# Designing a minibinder for an Rrf2 family transcriptional regulator

The target is an Rrf2 family transcriptional regulator.

Target sequence: MKVTYHTDYALRLLIYLLTHPDDVVSTRTVAEVYGVSLNHMNKVSQHLVKLGLLNATRGRGGGVKLSEVAREWRLGDLVRQLEPTGEIAQCSGNSTVEPCRIAPVCYIRSIFAGGTMAFYNHLNGYKIEDLTAKNADEMRQLLDGA

Starting binder: QTFAEKEIEKMKKMSPYEAYKYFQKVMDELQEKQYKAVEKGKEKKAKKVLREMIELNKLMSELMEELV

Backbone model:
């Protein structure tokens, strides 16, 4: 089970901003530091702005910064918003696979929904600020050394 | 009775899968409210909506543990 690259890049962007809390940061800088596509980092950045986690500053020296509410966001709520379906089972209604004959009485979807809720509940034990809570200085040094 | 508690009472009348789909819908509606509050500079409202989302997630997780 893997999160999408979109979610992974979103978390990497948030980690960078958490280690540079006073800076307005260009997405080009972050894309270069991680060695990833600027176009993809821009899409991720725009999504986080639309979720209210980032404030965009336009113009010369522009970029993104963590919003006032970003640090109160929970990780599980964020990941759920970044993942397109959030459903694990192939028969959960987003599949293009042939419809399951037993779907009207199938308990498997309920079991997987329970597992999905357990996953997001575990992640909601962490705030966004916890992503750097144990090693912020070491993370910052690695990111700045790139 | 909080907003999340009222929504959970509705979900108790559904199958676990239907309750999960309803939960996703309500969370998406709350996220839109949260973003609109941030966009308008209403930080206190945005934080209040975030707390409602957190509570609903917690109560929904507890409900699913009971049902599944």
């Amino acid at each position: 089970m893997k999160v999408t690259y979109h979610t992974d890049y979103a978390l990497r962007l948030l980690i960078y901003l958490l280690t540079h809390p006073d800076d307005v940061v260009s997405t080009r800088t972050v894309a270069e530091v991680y060695g990833v596509s600027l176009n993809h980092m821009n899409k991720v950045s725009q999504h986080l702005v639309k979720l209210g986690l980032l404030n965009a500053t336009r113009g010369r020296g522009g970029g993104v910064k963590l919003s006032e509410v970003a640090r109160e966001w929970r990780l599980g709520d964020l990941v759920r918003q970044l993942e397109p379906t959030g459903e694990i089972a192939q028969c959960s209604g987003n599949s293009t696979v042939e419809p399951c004959r037993i779907a009207p009485v199938c308990y498997i979807r309920s079991i997987f929904a329970g597992g999905t809720m357990a996953f997001y509940n575990h992640l909601n034990g962490y705030k966004i600020e916890d992503l750097t809570a144990k090693n912020a200085d070491e993370m910052r040094q690695l990111l700045d050394g790139a | 009775q909080t907003f999340a508690e009222k929504e959970i009472e509705k979900m108790k009348k559904m199958s676990p899968y239907e309750a999960y789909k309803y939960f996703q819908k309500v969370m998406d509606e709350l996220q839109e409210k949260q973003y609109k509050a941030v966009e308008k500079g209403k930080e206190k409202k945005a934080k209040k909506v975030l707390r409602e989302m957190i509570e609903l997630n917690k109560l929904m997780s507890e409900l699913m543990e009971e049902l599944v």

Every structure and outcome here is a computed prediction, and none has been tested in the laboratory.

## Where helices 2 and 3 face the target

The first design makes the replacement M53→L in binder helix 3, where methionine just grazes target D77. It is a poorer predicted binder, with no reliable placement on the target. Leucine is also hydrophobic, but its shorter, branched shape may fit less well.

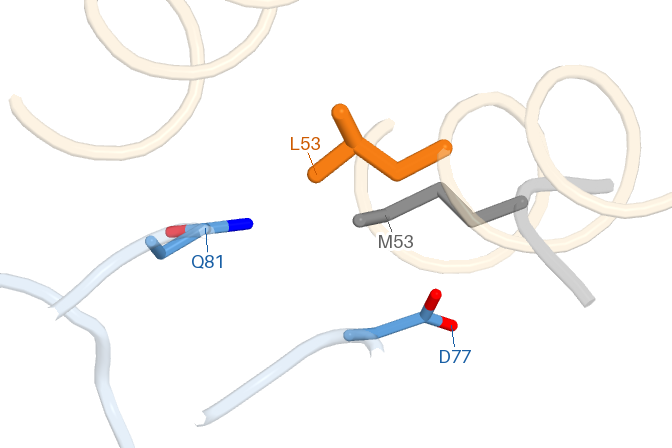
M53→L near target D77 and Q81, with the old side chain gray, the new one orange and target residues blue. Throughout, dashed lines are the polar contacts of just the one model drawn; the description keeps to bonds found in a majority of the models.

Next comes Q34→M + V68→I. Binder Q34, in helix 2, rests on target W73, and the C-terminal V68 on target S110 and I111. The score is essentially unchanged. M34 adds target V69, while I68 only brushes target Y107 and G114, so the contacts shift without evident benefit.

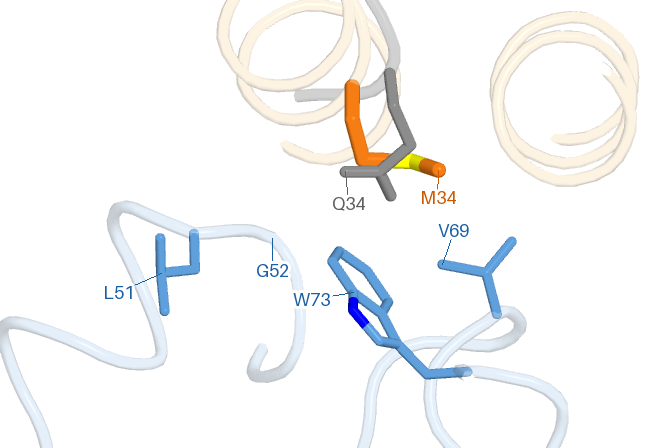
Q34→M with target L51, G52, V69 and W73.

Q34→M is then tried alone, again replacing the glutamine beside target W73. The prediction is a tie. Methionine reaches both target V69 and W73, but this extra nonpolar contact is apparently not enough to matter.

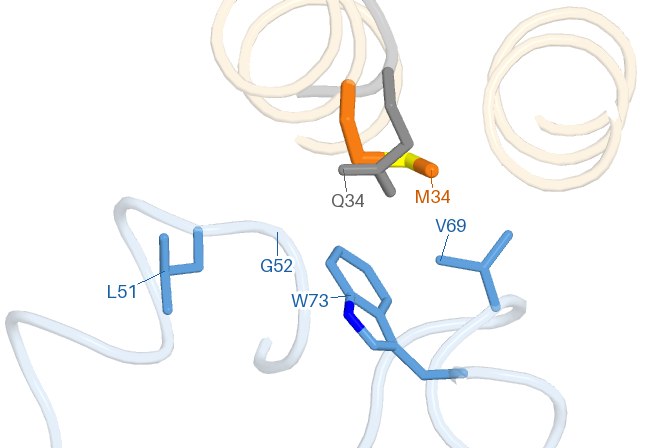
Q34→M, made singly, near target V69 and W73.

In M27→Q + Q34→M + M53→F, the outgoing residues lie against target R80, against W73 and at the fringe of D77, respectively. This design is a better predicted binder and becomes the running best. Q27 skims target Q81, M34 stays on W73, and F53 meets both W73 and Q81. The binder also shifts, taking its P16 and Y17 off target S110 and R109. An aromatic ring beside tryptophan is a plausible source of the gain, though F53 is not tested alone.

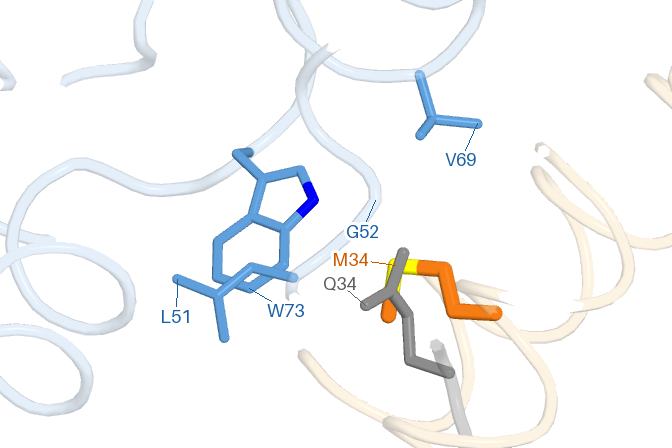
Q34→M beside target L51, G52, V69 and W73.

Q27→T alters a helix 2 residue with only a glancing contact to target Q81. The result is a predicted loss. Threonine keeps the same faint contact, so the interface offers no explanation; its β-branched side chain may suit the helix less well.

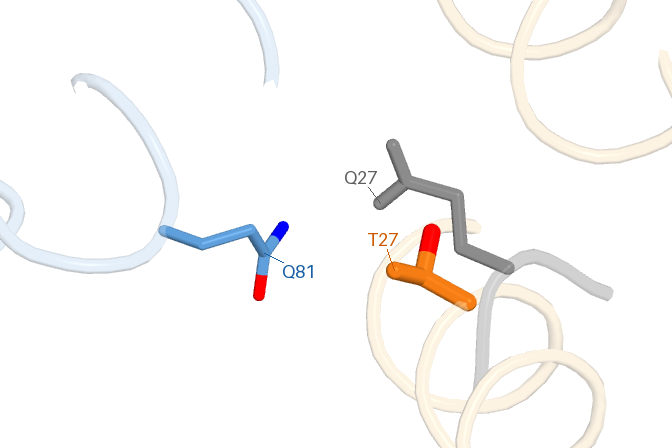
Q27→T beside target Q81.

## The interface edges and the binder's C-terminus

Binder Y35, late in helix 2, lies across target V49 and K50. With Y35→R, the design scores about level with the running best. Arginine gives up V49 but keeps K50, perhaps through its long aliphatic stem, so a ring seems dispensable here.

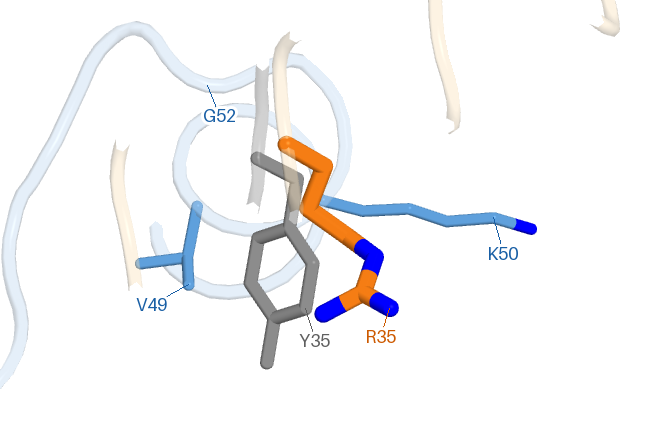
Y35→R near target V49, K50 and G52.

The following design is Y20→K + V68→I. In the shifted pose, binder Y20 in helix 2 has no consistent partner and V68 hardly reaches target S110. The predicted gain is large, and both replacements enter the running best. K20 now meets target Q90, and I68 settles against target A113 and M117. Isoleucine's extra carbon may help cover that nonpolar patch. It brought no gain alongside Q34→M earlier, so any benefit probably depends on the new pose or on K20.

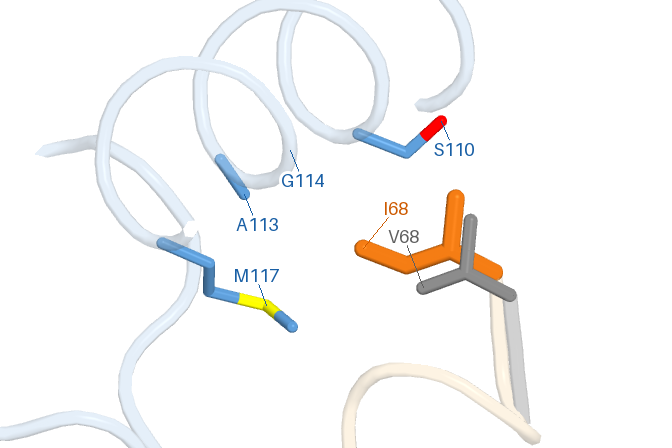
V68→I with target S110, A113, G114 and M117.

Y35→F + F53→M changes two rings, the first lying on target V49 and K50, the second on target W73, D77 and Q81. The design is inferior by the score. F35 preserves both contacts, but M53 retains only W73, and binder M34 loses its own contact with W73. This points toward the loss of the ring at 53, although the missing tyrosine hydroxyl could contribute.

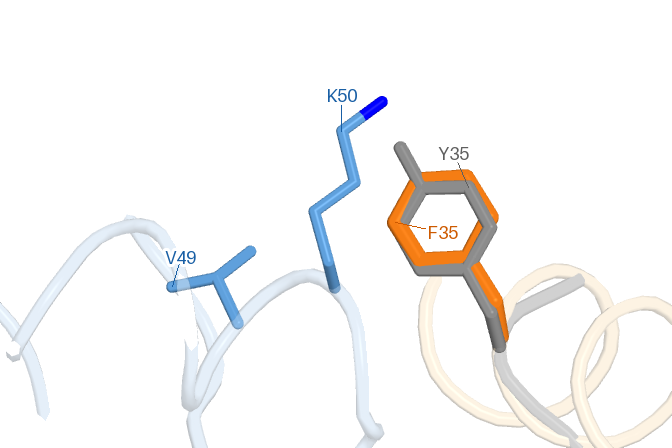
Y35→F against target V49 and K50.

## Along helix 3 and across to helix 2

A46→V + L50→I + M60→Y falls entirely in helix 3. Binder A46 is at the margin of target V69, L50 nestles among target V69, E72 and W73, and M60 has no regular partner. This is a much poorer predicted binder, and no dependable complex emerges. Two new β-branched residues could strain the helix or spoil the fit around position 50, but the three effects cannot be separated.

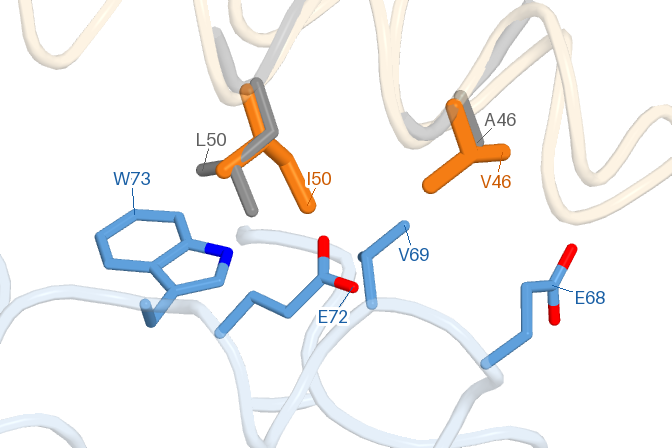
L50→I and A46→V near target E68, V69, E72 and W73, with the variant overlaid on the earlier design's pose.

M64→V shortens a helix 3 side chain that leans on target M117. The predicted effect is negligible. Valine keeps M117 and adds target I88, suggesting that a smaller hydrophobic residue serves equally well.

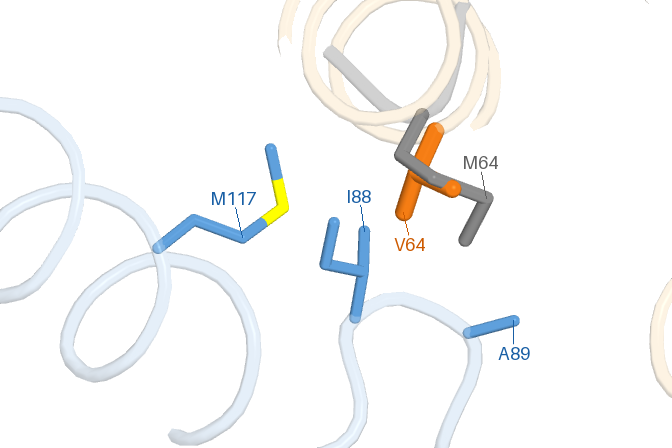
M64→V with target I88, A89 and M117.

Y35→D + I54→W replaces the tyrosine on target V49 and K50 and the helix 3 isoleucine on target R74. A large predicted loss follows, and the binder's position becomes uncertain. Aspartate has little nonpolar surface to offer, and tryptophan may be too bulky beside R74. Either could be responsible.

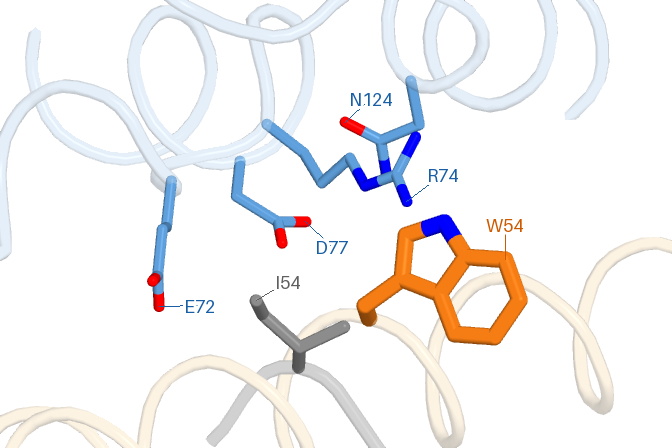
I54→W near target E72, R74, D77 and N124.

In Q24→R + G41→E, binder Q24 of helix 2 lightly touches target E87, while G41, in the loop after that helix, has no stable contact. The design ties with the running best by the score. R24 finds no lasting partner, E41 only skims target E68, and binder F53 slips off target D77. Placing a charge near its opposite, as with R24, does not guarantee a salt bridge.

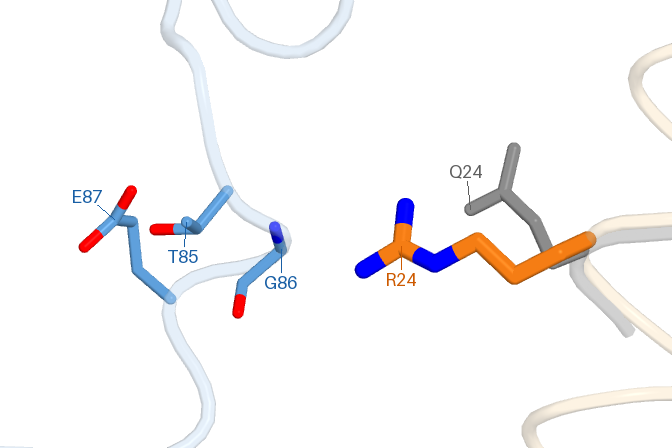
Q24→R near target T85, G86 and E87.

## The surface from target L51 to Q81

Q31→I replaces a helix 2 glutamine that sits against target W73. The design is superior by the score and takes over as the running best. Isoleucine contacts target L51 and Q81 instead. This single replacement suggests that a nonpolar side chain suits the leucine and the aliphatic part of Q81 better than an amide does.

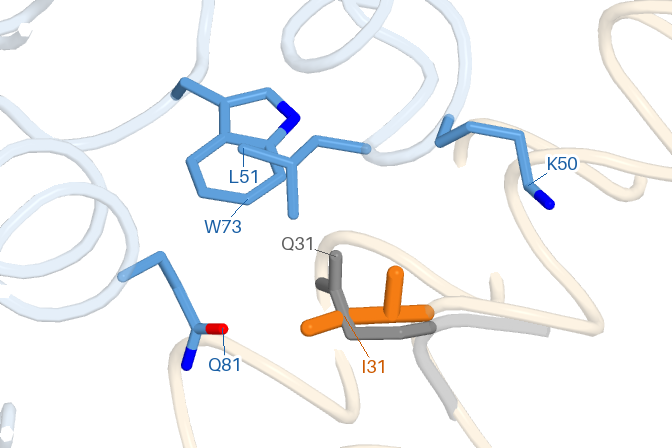
Q31→I among target K50, L51, W73 and Q81.

F53→R + E65→D acts on helix 3, where binder F53 covers target W73 and D77, and E65 adjoins target M117. The predicted loss is large, with no convincing bound arrangement. Arginine might in principle pair with D77, but burying a charge beside W73 could be costly. The shorter aspartate may also fail to reach M117.

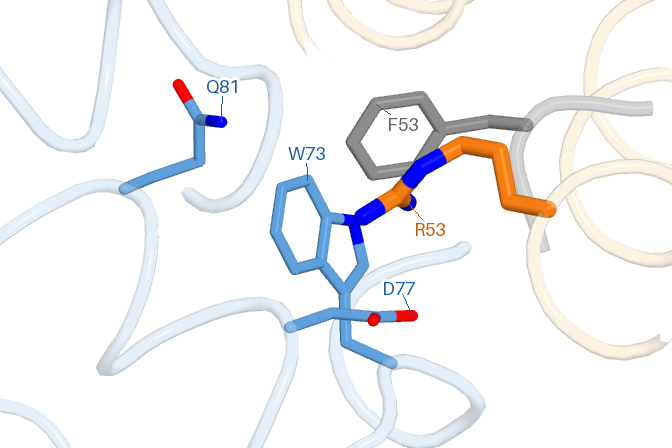
F53→R near target W73, D77 and Q81.

I31→T + E43→V + I54→L comes next. Binder I31 touches target L51 and Q81, E43 in helix 3 sits near the like-charged target E68, and I54 rests on target R74. The design is a poorer predicted binder. V43 and L54 keep their partners, but T31 loses Q81 and binder F53 loses target D77. The smaller, more polar threonine is a likely contributor, and removing the charge clash does not make up the deficit.

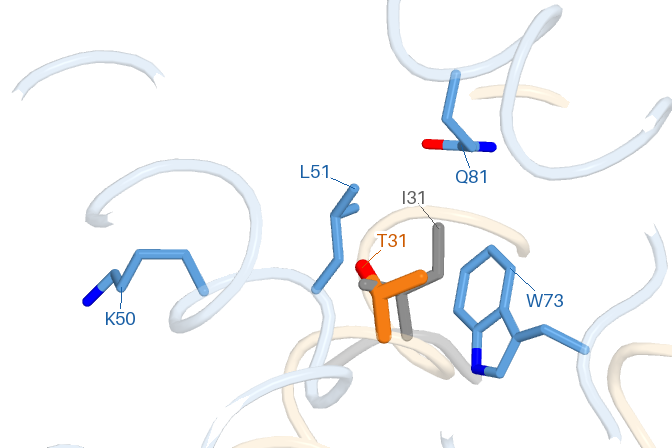
I31→T with target K50, L51, W73 and Q81.

Binder V38, at the end of helix 2, tucks against target G52 and S67. V38→E is far inferior by the score. Glutamate keeps S67 but trades G52 for V69. A compact nonpolar group can approach a glycine closely, whereas a longer, charged one probably fits badly and may be repelled by nearby target E68.

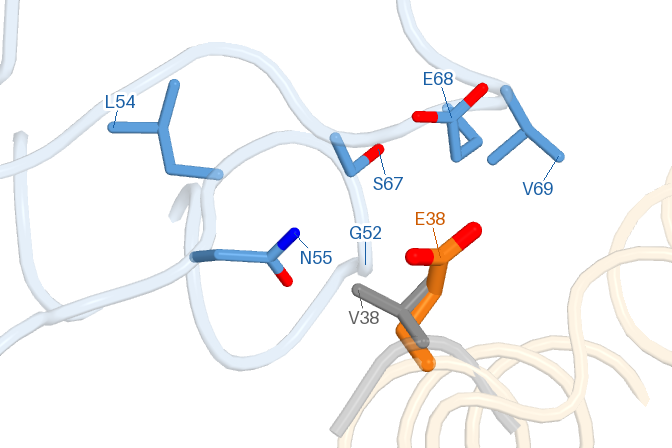
V38→E near target G52, S67, E68 and V69.

K47→R changes a helix 3 lysine with only marginal contacts to target E68, V69 and E72. There is no appreciable predicted change. Arginine does form a salt bridge with E72, but such pairs often add little when exposed to water.

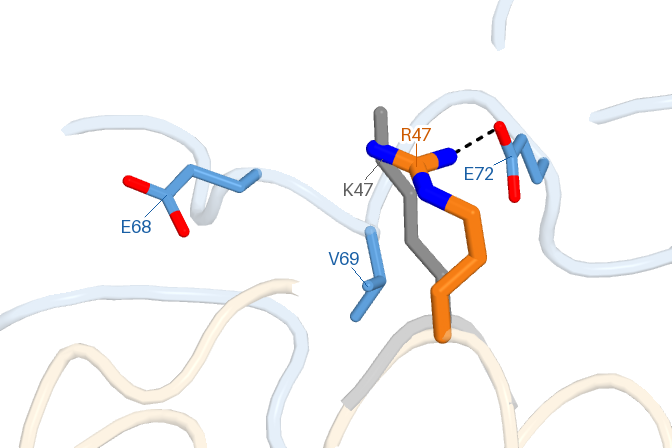
K47→R near target E68, V69 and E72.

K47→F + F53→W replaces that same lysine and the phenylalanine on target W73 and D77. It is a far poorer predicted binder, and cannot be placed with confidence. Tryptophan may overfill the space at 53, or F47 may sit poorly beside the target's glutamates.

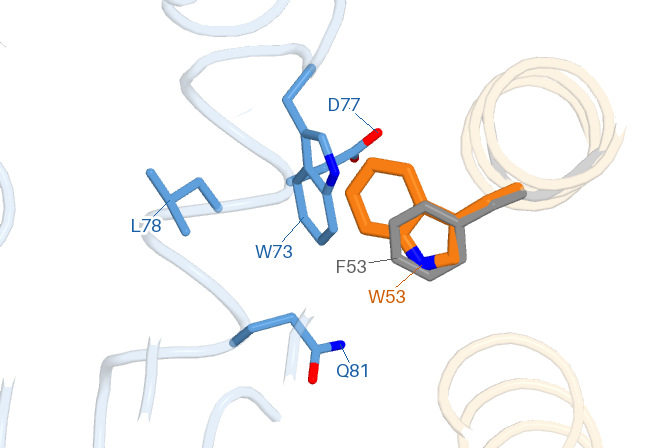
F53→W near target W73, D77, L78 and Q81, with the variant overlaid on the earlier design's pose.

## Beside target Q81 and M117

In Q27→Y + I68→V, the binder's glutamine scarcely meets target Q81, while its isoleucine lies on target A113 and M117. The outcome is a large predicted loss. Y27 hydrogen-bonds to Q81, binder I31 moves from Q81 to target W73, and V68 has no persistent contact. Tyrosine may displace I31, valine may be too short for the patch, or both; the new hydrogen bond does not compensate.

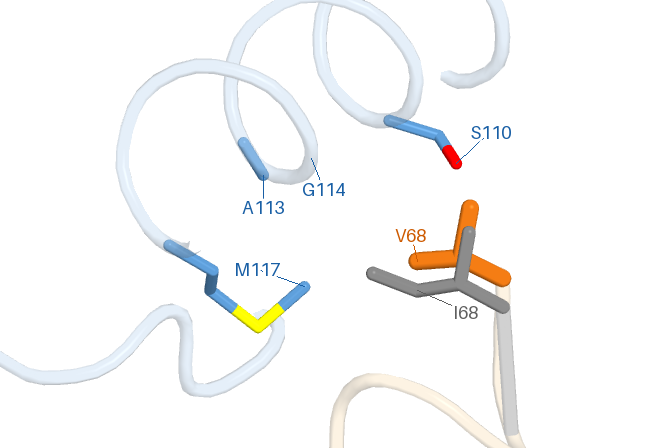
I68→V near target S110, A113, G114 and M117.

## What this target wants from a binder

The best design overall carries Y20→K + M27→Q + Q31→I + Q34→M + M53→F + V68→I. It is a far better predicted binder than the start, with a confidently modelled interface.

Final binder: QTFAEKEIEKMKKMSPYEAKKYFQKVQDELIEKMYKAVEKGKEKKAKKVLREFIELNKLMSELMEELI

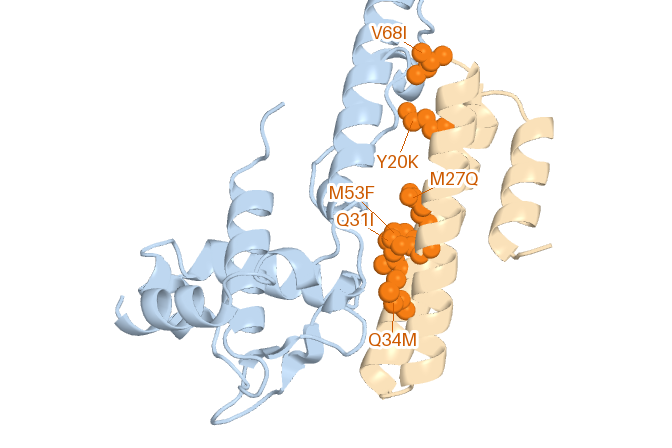
The final complex, with the target pale blue, the binder pale orange and side chains that differ from the start as orange spheres.

The predictions favor a nonpolar center, with binder I31 on target L51 and Q81, and binder M34, L50 and F53 around target W73. Position 38 appears to need a compact, uncharged residue against target G52. The preferences for I31 and V38 rest on single replacements, while the case for F53 comes from combinations.

A second patch pairs a hydrophobic binder residue at 64 with target M117, and binder I68 with target A113 and M117. Polar contacts complete the final model: binder K20 forms a salt bridge with target E87, and binder N57 and S61 hydrogen-bond to target D77 and N121, though none of these is tested alone. Arginine is tolerated at binder positions 35 and 47.

The predictions argue against glutamate at 38, threonine at 27 and leucine at 53. With less certainty, they disfavor arginine or tryptophan at 53, aspartate at 35, tryptophan at 54 and smaller residues at 31 or 68. Overall, they favor closely fitted nonpolar side chains over added bulk or extra charges at the rim.